Point mutations in a minibinder against a bacterial cytoplasmic protein

Target sequence: MQAYHDQQALIDAIQLTLNKFIAEFSDIPENERDLRLAGVERTPGEMLAYNVGWTALLLDWERQEKAGLAVQTPAPDYKWNNLGGLYQEFYAQYANENLAALQRHLIDNVAAITKWLATLSNAEFFDPGQRQWANNTAQWPLWKWVHINTVAPFRTFRTKIRKWKRVRKETFTD

Starting binder sequence: MVKISKEDKELLDKLLEHSPGDARSYILAAEQGILTAKQYRALIKKAKKNPDNKDLEEYFNPKDIE

The predicted pose of the binder on its target:
Amino acid sequence: MQAYHDQQALIDAIQLTLNKFIAEFSDIPENERDLRLAGVERTPGEMLAYNVGWTALLLDWERQEKAGLAVQTPAPDYKWNNLGGLYQEFYAQYANENLAALQRHLIDNVAAITKWLATLSNAEFFDPGQRQWANNTAQWPLWKWVHINTVAPFRTFRTKIRKWKRVRKETFTD
Amino acid sequence: MVKISKEDKELLDKLLEHSPGDARSYILAAEQGILTAKQYRALIKKAKKNPDNKDLEEYFNPKDIE
Repeated sequence: MQAYHDQQALIDAIQLTLNKFIAEFSDIPENERDLRLAGVERTPGEMLAYNVGWTALLLDWERQEKAGLAVQTPAPDYKWNNLGGLYQEFYAQYANENLAALQRHLIDNVAAITKWLATLSNAEFFDPGQRQWANNTAQWPLWKWVHINTVAPFRTFRTKIRKWKRVRKETFTD
Repeated sequence: MVKISKEDKELLDKLLEHSPGDARSYILAAEQGILTAKQYRALIKKAKKNPDNKDLEEYFNPKDIE
């Protein structure tokens, strides 16, 4: 995995990948939010809820630790071997948000993440062990924890929503 | 407790670079000692089928694998 030169490089990559992901939803009507297509794991709503959920958790891990709480990742009721349950929780939690609301929510979460990244010292950004919630055996620095929960899934889910749109077109083309 | 082999670590690190979905779970769950050997082998087998697929993202639920 390529390290970022500094905090601004990661901020720019997050914003670029978010903008590309969000743009893919501009031609998806709200009544297709929950349309499941053969061979595509998630609906448009689920793809957005997935990313809203992960960006919210990232912010929550930092908030809890700043408040002096011991953080359990990914969440108190879910361990890293139970992400399927966690994803179902995300979909349920955001079920009342339409596609436009989910996009706004993700944009707002990313704005909070990039504001937070701008406050990090170089030691916090590059050195392992700077947060209890990020202290793992593989010694991932904070930039890697942020990358794997923002840039990478935004790229992956851009591909997935584009696949959904291709299958949608093929399914309903006369 | 499942230990991630050197070869499997290289595979998972590559997945983290391009498609971090289940690779994040595999690494962190293995570190926490909460995967059975059967669950770990099934997840690695799934990852090996798609080692270079940038679209690879898998719904991870090792409890579906007993």

All structures and effects described here were computed from models of the binding interface, and none was measured.

1. The first variant applied E17→Q + E31→Y + F60→L + N61→G to the starting binder, the initial incumbent. E17 had rested against target M1, E31 against target N136 and T137, and F60 against target L83, while N61 only grazed the target. The combination was predicted to be strongly deleterious. No reliable binding mode emerged, so no single mutation could be blamed.

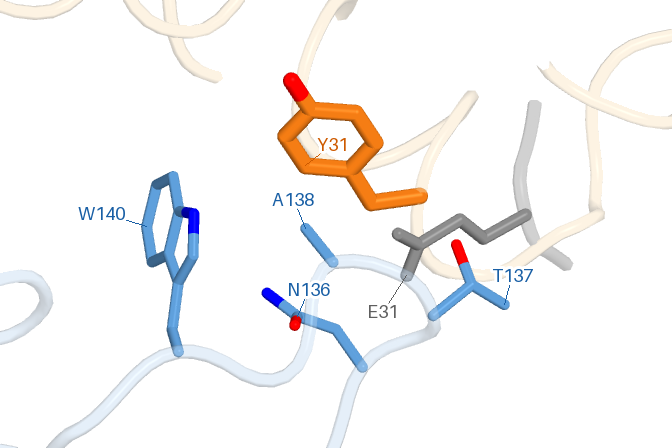
E31→Y beside target N136, T137, A138 and W140, with the old side chain gray, the new one orange and target residues blue. Dashes in these pictures mark polar contacts in a single prediction; some don't hold up in repeat predictions, and the text doesn't count them.

2. In L16→V + E17→R + A29→I + E58→D, the binder's first helix changed at L16, which lay against target W140 and I148, and at E17. A29 had touched target W80 and N81, and E58 was peripheral. Affinity was expected to fall sharply. The complex could not be modelled reliably, though a branched isoleucine might have crowded the space alanine occupied.

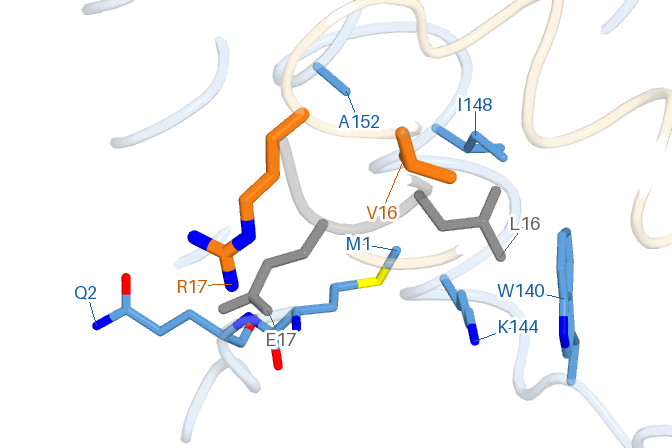
L16→V and E17→R near target M1, W140, K144 and I148.

3. Next came P20→R + L28→I + L56→M + Y59→F. P20 had contacted target I148, A152 and P153, and L28 sat among target W80, N136, W140 and W145. L56 brushed target K160, and Y59 hydrogen-bonded to the backbone of target G84. This set was predicted to be deleterious. Its placement was uncertain, but an altered fit among the tryptophans and the loss of the tyrosine hydroxyl were both possible causes.

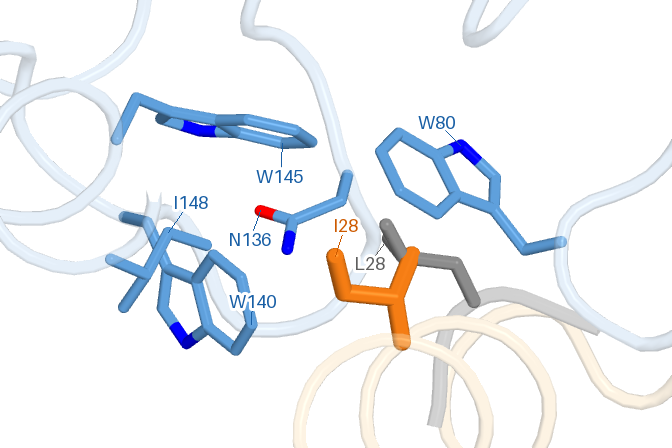
L28→I among target W80, N136, W140, W145 and I148.

4. L16→S + E58→L replaced the leucine lying on target W140 and I148, along with a glutamate at the fringe of target E41. The pair was expected to reduce affinity. S16 only skimmed target K144 and I148, and L58 found no lasting partner. Serine was probably too small and polar to cover this hydrophobic patch, despite new polar contacts from binder D22 and E57.

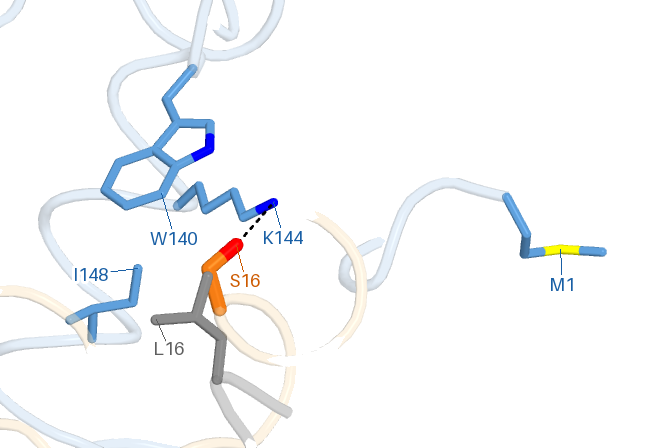
L16→S beside target M1, W140, K144 and I148.

5. L16→V + E17→M + R24→L + I27→V altered both binder helices. R24 had hydrogen-bonded to target Y50 and N149 and leaned on target W54, W80 and I148. L16 and I27 both touched target W140, and E17 touched target M1. The result was predicted to be neutral, and the incumbent was kept. The binder shifted, with both valines still on target W140, L24 against target W80, W140 and I148, and M17 against target W143, K144 and H147. Added hydrophobic contact may have offset the lost arginine hydrogen bonds.

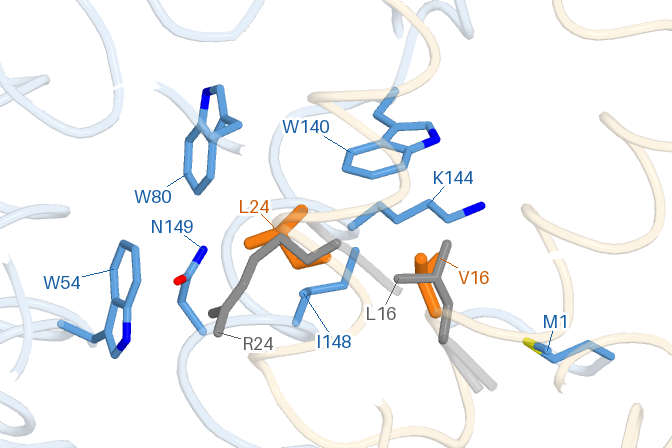
R24→L and L16→V near target W54, W80, W140, I148 and N149.

6. Two loop residues changed in I34→N + K63→H. I34 had touched target K79 and N81, hydrogen-bonding to the latter through its backbone, and K63 had barely reached target N82. Predicted to be strongly beneficial, this variant became the incumbent. N34 kept the backbone bond, H63 hydrogen-bonded to the backbone of target N81, and binder L56 settled against target T156 and T159. A better polar match to the loop around target N81 was plausible, although the two mutations were not tested separately.

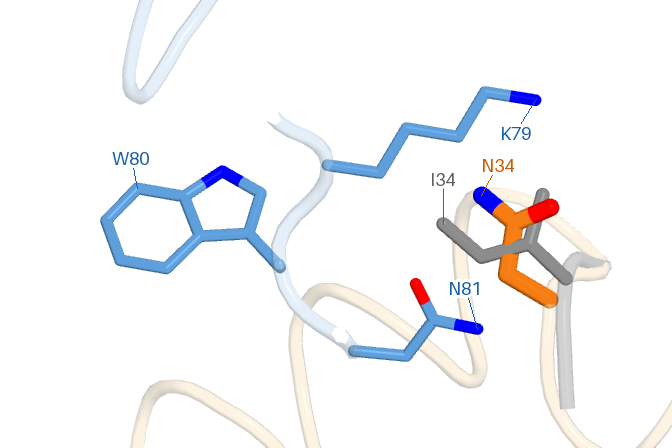
I34→N beside target K79, W80 and N81.

7. The new incumbent received D13→N + R24→Y + S25→V + L28→I. D13 had formed a salt bridge with target K144, R24 hydrogen bonds with target Y50, N149 and the I148 backbone, and S25 one with the target W80 backbone. L28 lay among the target's tryptophans. A large loss of affinity was expected. The model gave no dependable complex, perhaps because so many polar anchors changed at once.

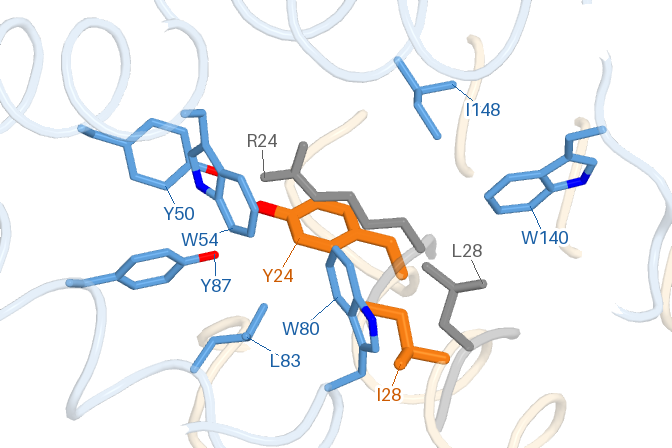
R24→Y and L28→I, superposed on the incumbent's pose, near target Y50, W54, W80 and W140.

8. L16→R + L28→V + A29→S + N34→Q changed both leucines that touched target W140, as well as A29 and N34, which contacted target N81. These mutations were predicted to be highly deleterious, and the binder's position was unresolved. A charge at position 16 and a shorter side chain at 28 may have suited the hydrophobic surface poorly.

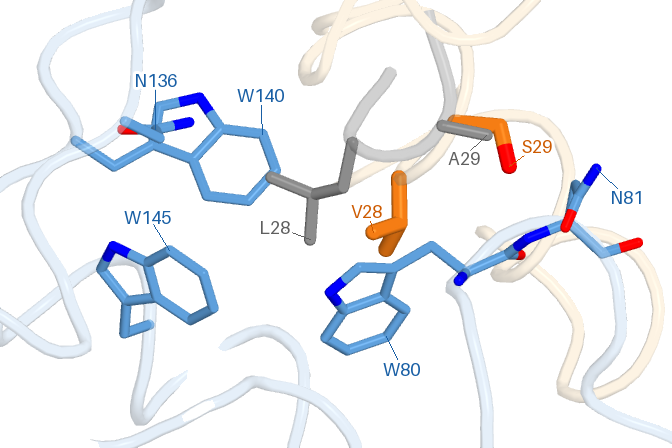
L28→V and A29→S, superposed on the incumbent's pose, near target W80, N81, W140 and W145.

9. Before L16→I + E31→N, L16 had covered target M1, W140 and I148, and E31 had hydrogen-bonded to target N136 and the backbone of T137 and A138. The variant was expected to reduce affinity greatly. With no trustworthy structure, the cause remained unclear, since these fairly conservative changes could have disturbed either site.

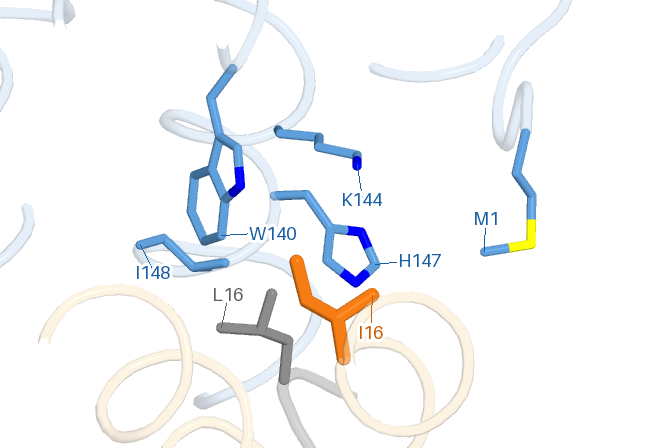
L16→I beside target M1, W140, K144, H147 and I148.

10. E17→Y + S25→V replaced a glutamate that now hydrogen-bonded to target H147 and paired with target R155, and a serine bonded to the target W80 backbone. The prediction was strongly deleterious, with no well-defined complex. Tyrosine lacked the charge and valine the hydroxyl, and either loss could have mattered.

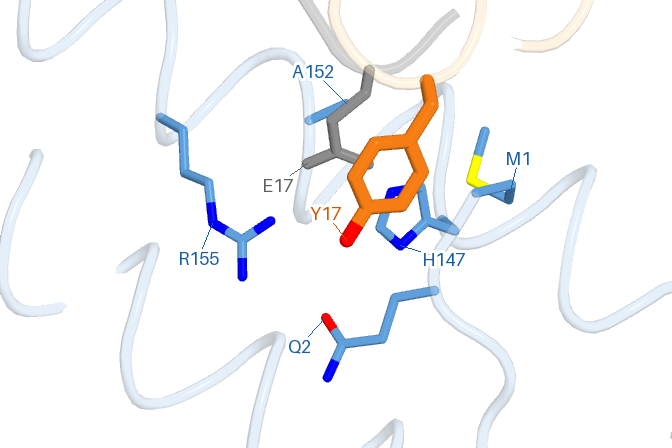
E17→Y, superposed on the incumbent's pose, near target H147, A152 and R155.

11. R24→V + P62→V exchanged the arginine bonded to target Y50, I148 and N149 and a proline resting on target N81. Much lower affinity was expected, and the binder could not be placed with confidence. Valine may have been too short to replace arginine's bonds with hydrophobic contact, as leucine had seemed to do in variant 5. Losing proline may also have loosened the loop.

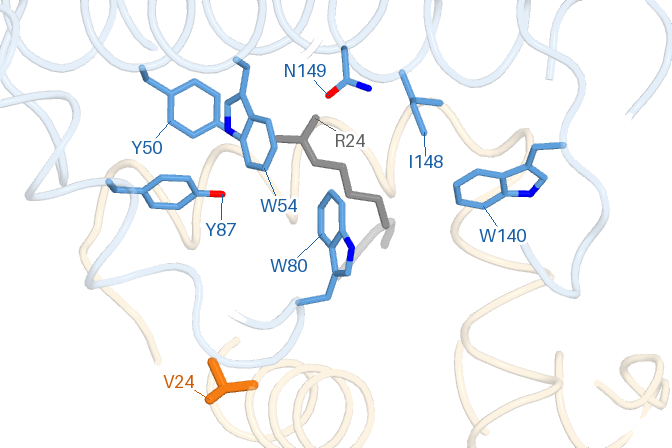
R24→V, superposed on the incumbent's pose, near target Y50, W54, W80 and N149.

12. E17→L + E58→Q neutralized two glutamates, the first engaged with target H147 and R155 and the second near the like-charged target E41. Together they were predicted to be strongly deleterious. L17 made just a backbone hydrogen bond to target H147, Q58 had no steady partner, and binder R24 and S25 lost their bonds to the target backbone. Losing the salt bridge probably outweighed any relief of repulsion.

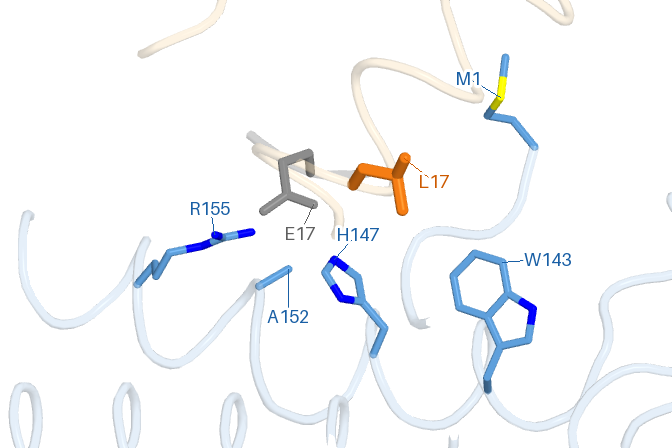
L17 in place of E17 beside target W143, H147, A152 and R155.

13. L16→M + E57→M put methionine where leucine had met target M1, W140 and I148 and where glutamate had grazed target K160. This was expected to reduce affinity substantially. M16 still lay on target W140 and I148, and M57 made no stable contact. Binder R24 and S25 again lost their bonds to the target backbone, suggesting a subtle reseating, but the contacts did not explain so large an effect.

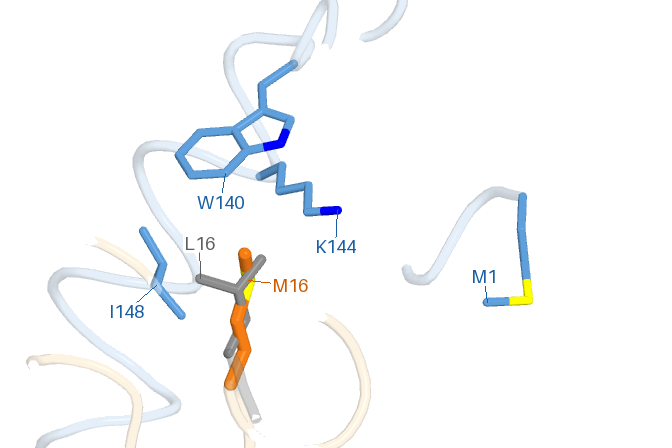
L16→M beside target M1, W140, K144 and I148.

14. P20→T + N34→E + E58→K + H63→K altered the proline lying on target A152 and P153, the glutamate near target E41, and both residues introduced beside target N81 in variant 6. The set was predicted to be beneficial and was carried forward. In a shifted pose, T20 hydrogen-bonded to target R42, bonded through its backbone to target R42 and Y50, and nestled against target T156, F157 and K160. E34 hardly touched the target, and neither lysine held a contact. Threonine's polar contacts were a likely contributor, though removing the repulsion at position 58 may also have helped.

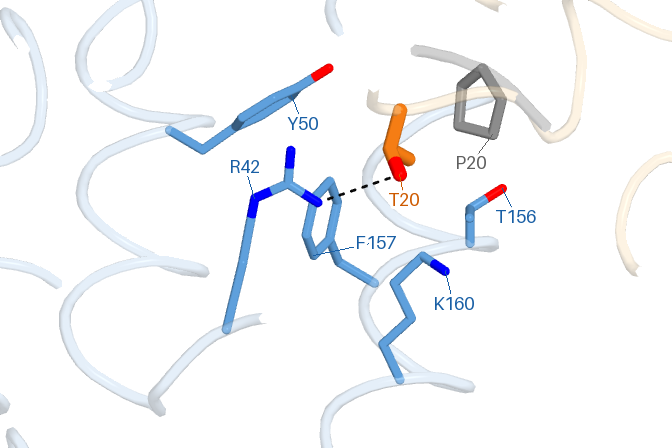
P20→T near target R42, Y50, T156, F157 and K160, with the earlier binder superposed on the new pose.

15. D13→E + S25→E lengthened two side chains. D13 had paired with target K144, and S25 had hydrogen-bonded to the backbone of target W80, N82 and L83. A steep drop in affinity was expected. E13 kept the salt bridge and added a bond to target W140, but E25 traded serine's bonds for one to target Y87. Binder E17 also lost its salt bridge to target R155. The backbone-lined site probably suited a small hydrogen-bond donor better than a long acid.

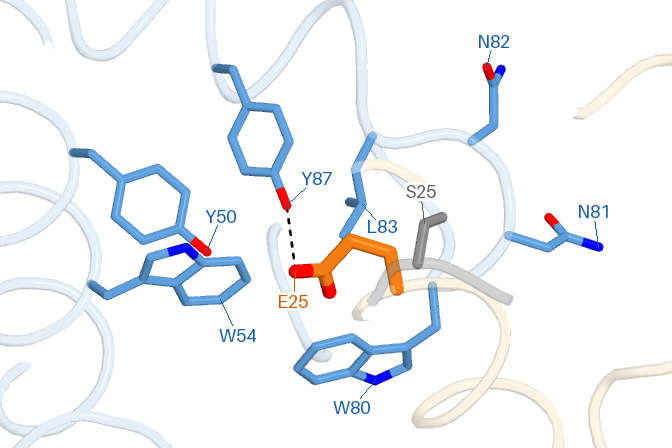
S25→E among target W54, W80, N82, L83 and Y87.

16. D13→Y + S25→A + E31→D + E34→V again changed the partners of target K144 and the W80 loop. E31 had lain against target A138 and W140, and E34 had skimmed target W80. The variant was predicted to be severely deleterious and yielded no credible binding mode. Removing both the D13 charge and the S25 hydroxyl was one possible cause.

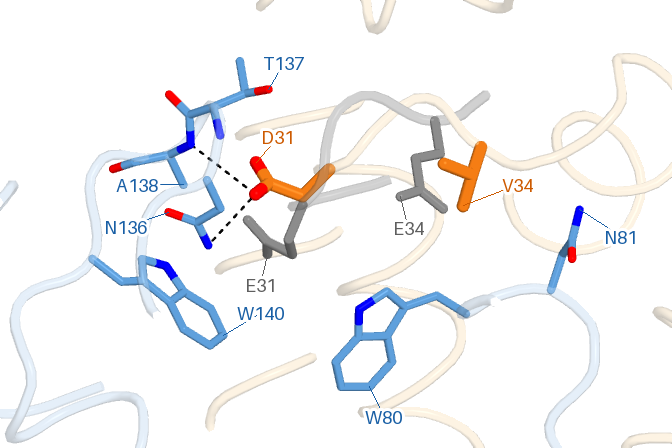
E31→D and E34→V near target W80, N81, T137, A138 and W140.

17. In E17→Q + E57→T, the first glutamate had engaged target H147, R155 and T156, whereas the second had no steady partner. The mutations were expected to reduce affinity markedly. Q17 kept the hydrogen bond to target H147 but not the salt bridge, T57 stayed free, and binder T20 lost its bonds to target R42 and Y50. This suggested that the charge at position 17 helped hold the neighboring loop in place.

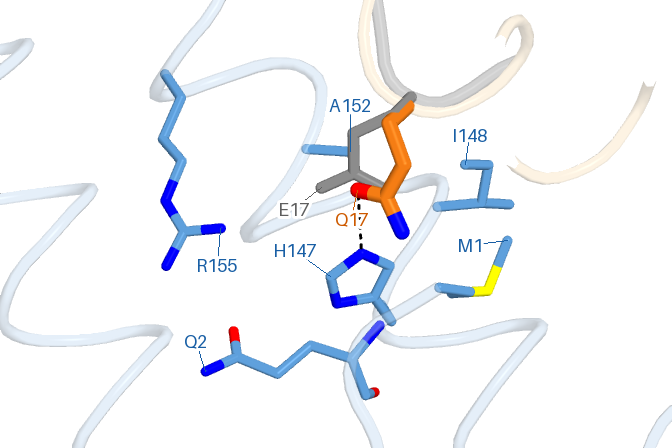
E17→Q beside target H147, I148, A152 and R155.

18. E31→I + E57→D changed the same unengaged E57, together with E31, which lay on target A138 and W140 and bonded backbone to backbone with target T137 and A138. The pair was expected to enhance affinity and became the incumbent. I31 kept backbone bonding to target T137 and fitted against target N136, A138 and W140, while binder L28 gained contact with target I148. Because D57 held no contact, the likelier explanation was an aliphatic side chain suiting the surface beside the tryptophan.

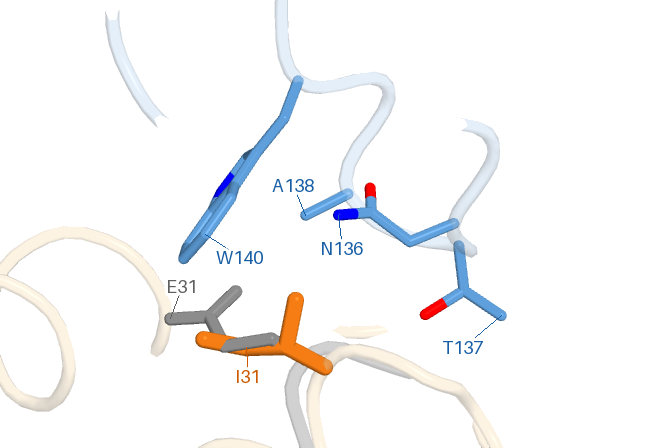
E31→I beside target N136, T137, A138 and W140.

Variant 18 was the best design overall and was predicted to bind far more strongly than the starting binder. Its net mutations were P20→T + E31→I + I34→E + E57→D + E58→K, with position 63 back to lysine.

Final binder sequence: MVKISKEDKELLDKLLEHSTGDARSYILAAIQGELTAKQYRALIKKAKKNPDNKDLDKYFNPKDIE

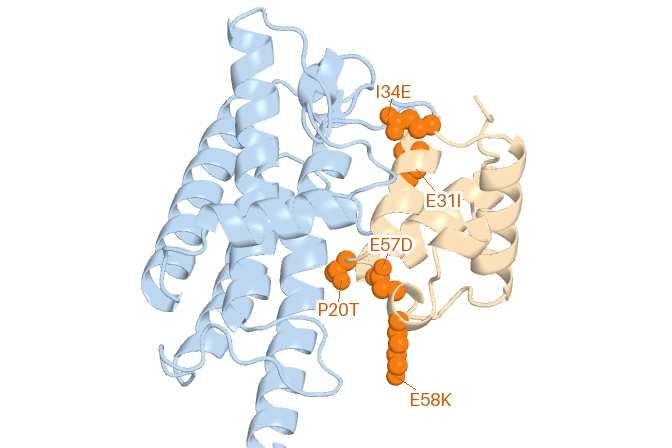
The final complex, with the target pale blue, the binder pale orange and side chains that differ from the start shown as orange spheres.

The predictions favored a binder that covered the target's hydrophobic surface around W80, W140 and I148 with aliphatic side chains, namely leucine at binder positions 16 and 28 and isoleucine at 31, with a small alanine at 29. Around this core they favored precisely placed polar groups: D13 paired with target K144, E17 with target H147 and R155, T20 with target R42 and Y50, R24 with target Y50 and N149, and S25 with the backbone of the target's W80 loop. Binder positions 57, 58 and 63 contributed no steady contact in the final model.

The predictions disfavored polar residues at 16, branching next to the backbone at 28, replacing S25, and removing the charge at 17 once its salt bridge had formed. Hydrophobic residues at 17 and 24 were tolerated only together with other changes in a shifted pose, and without gain. Since every variant combined mutations, these preferences remained inferences about individual positions.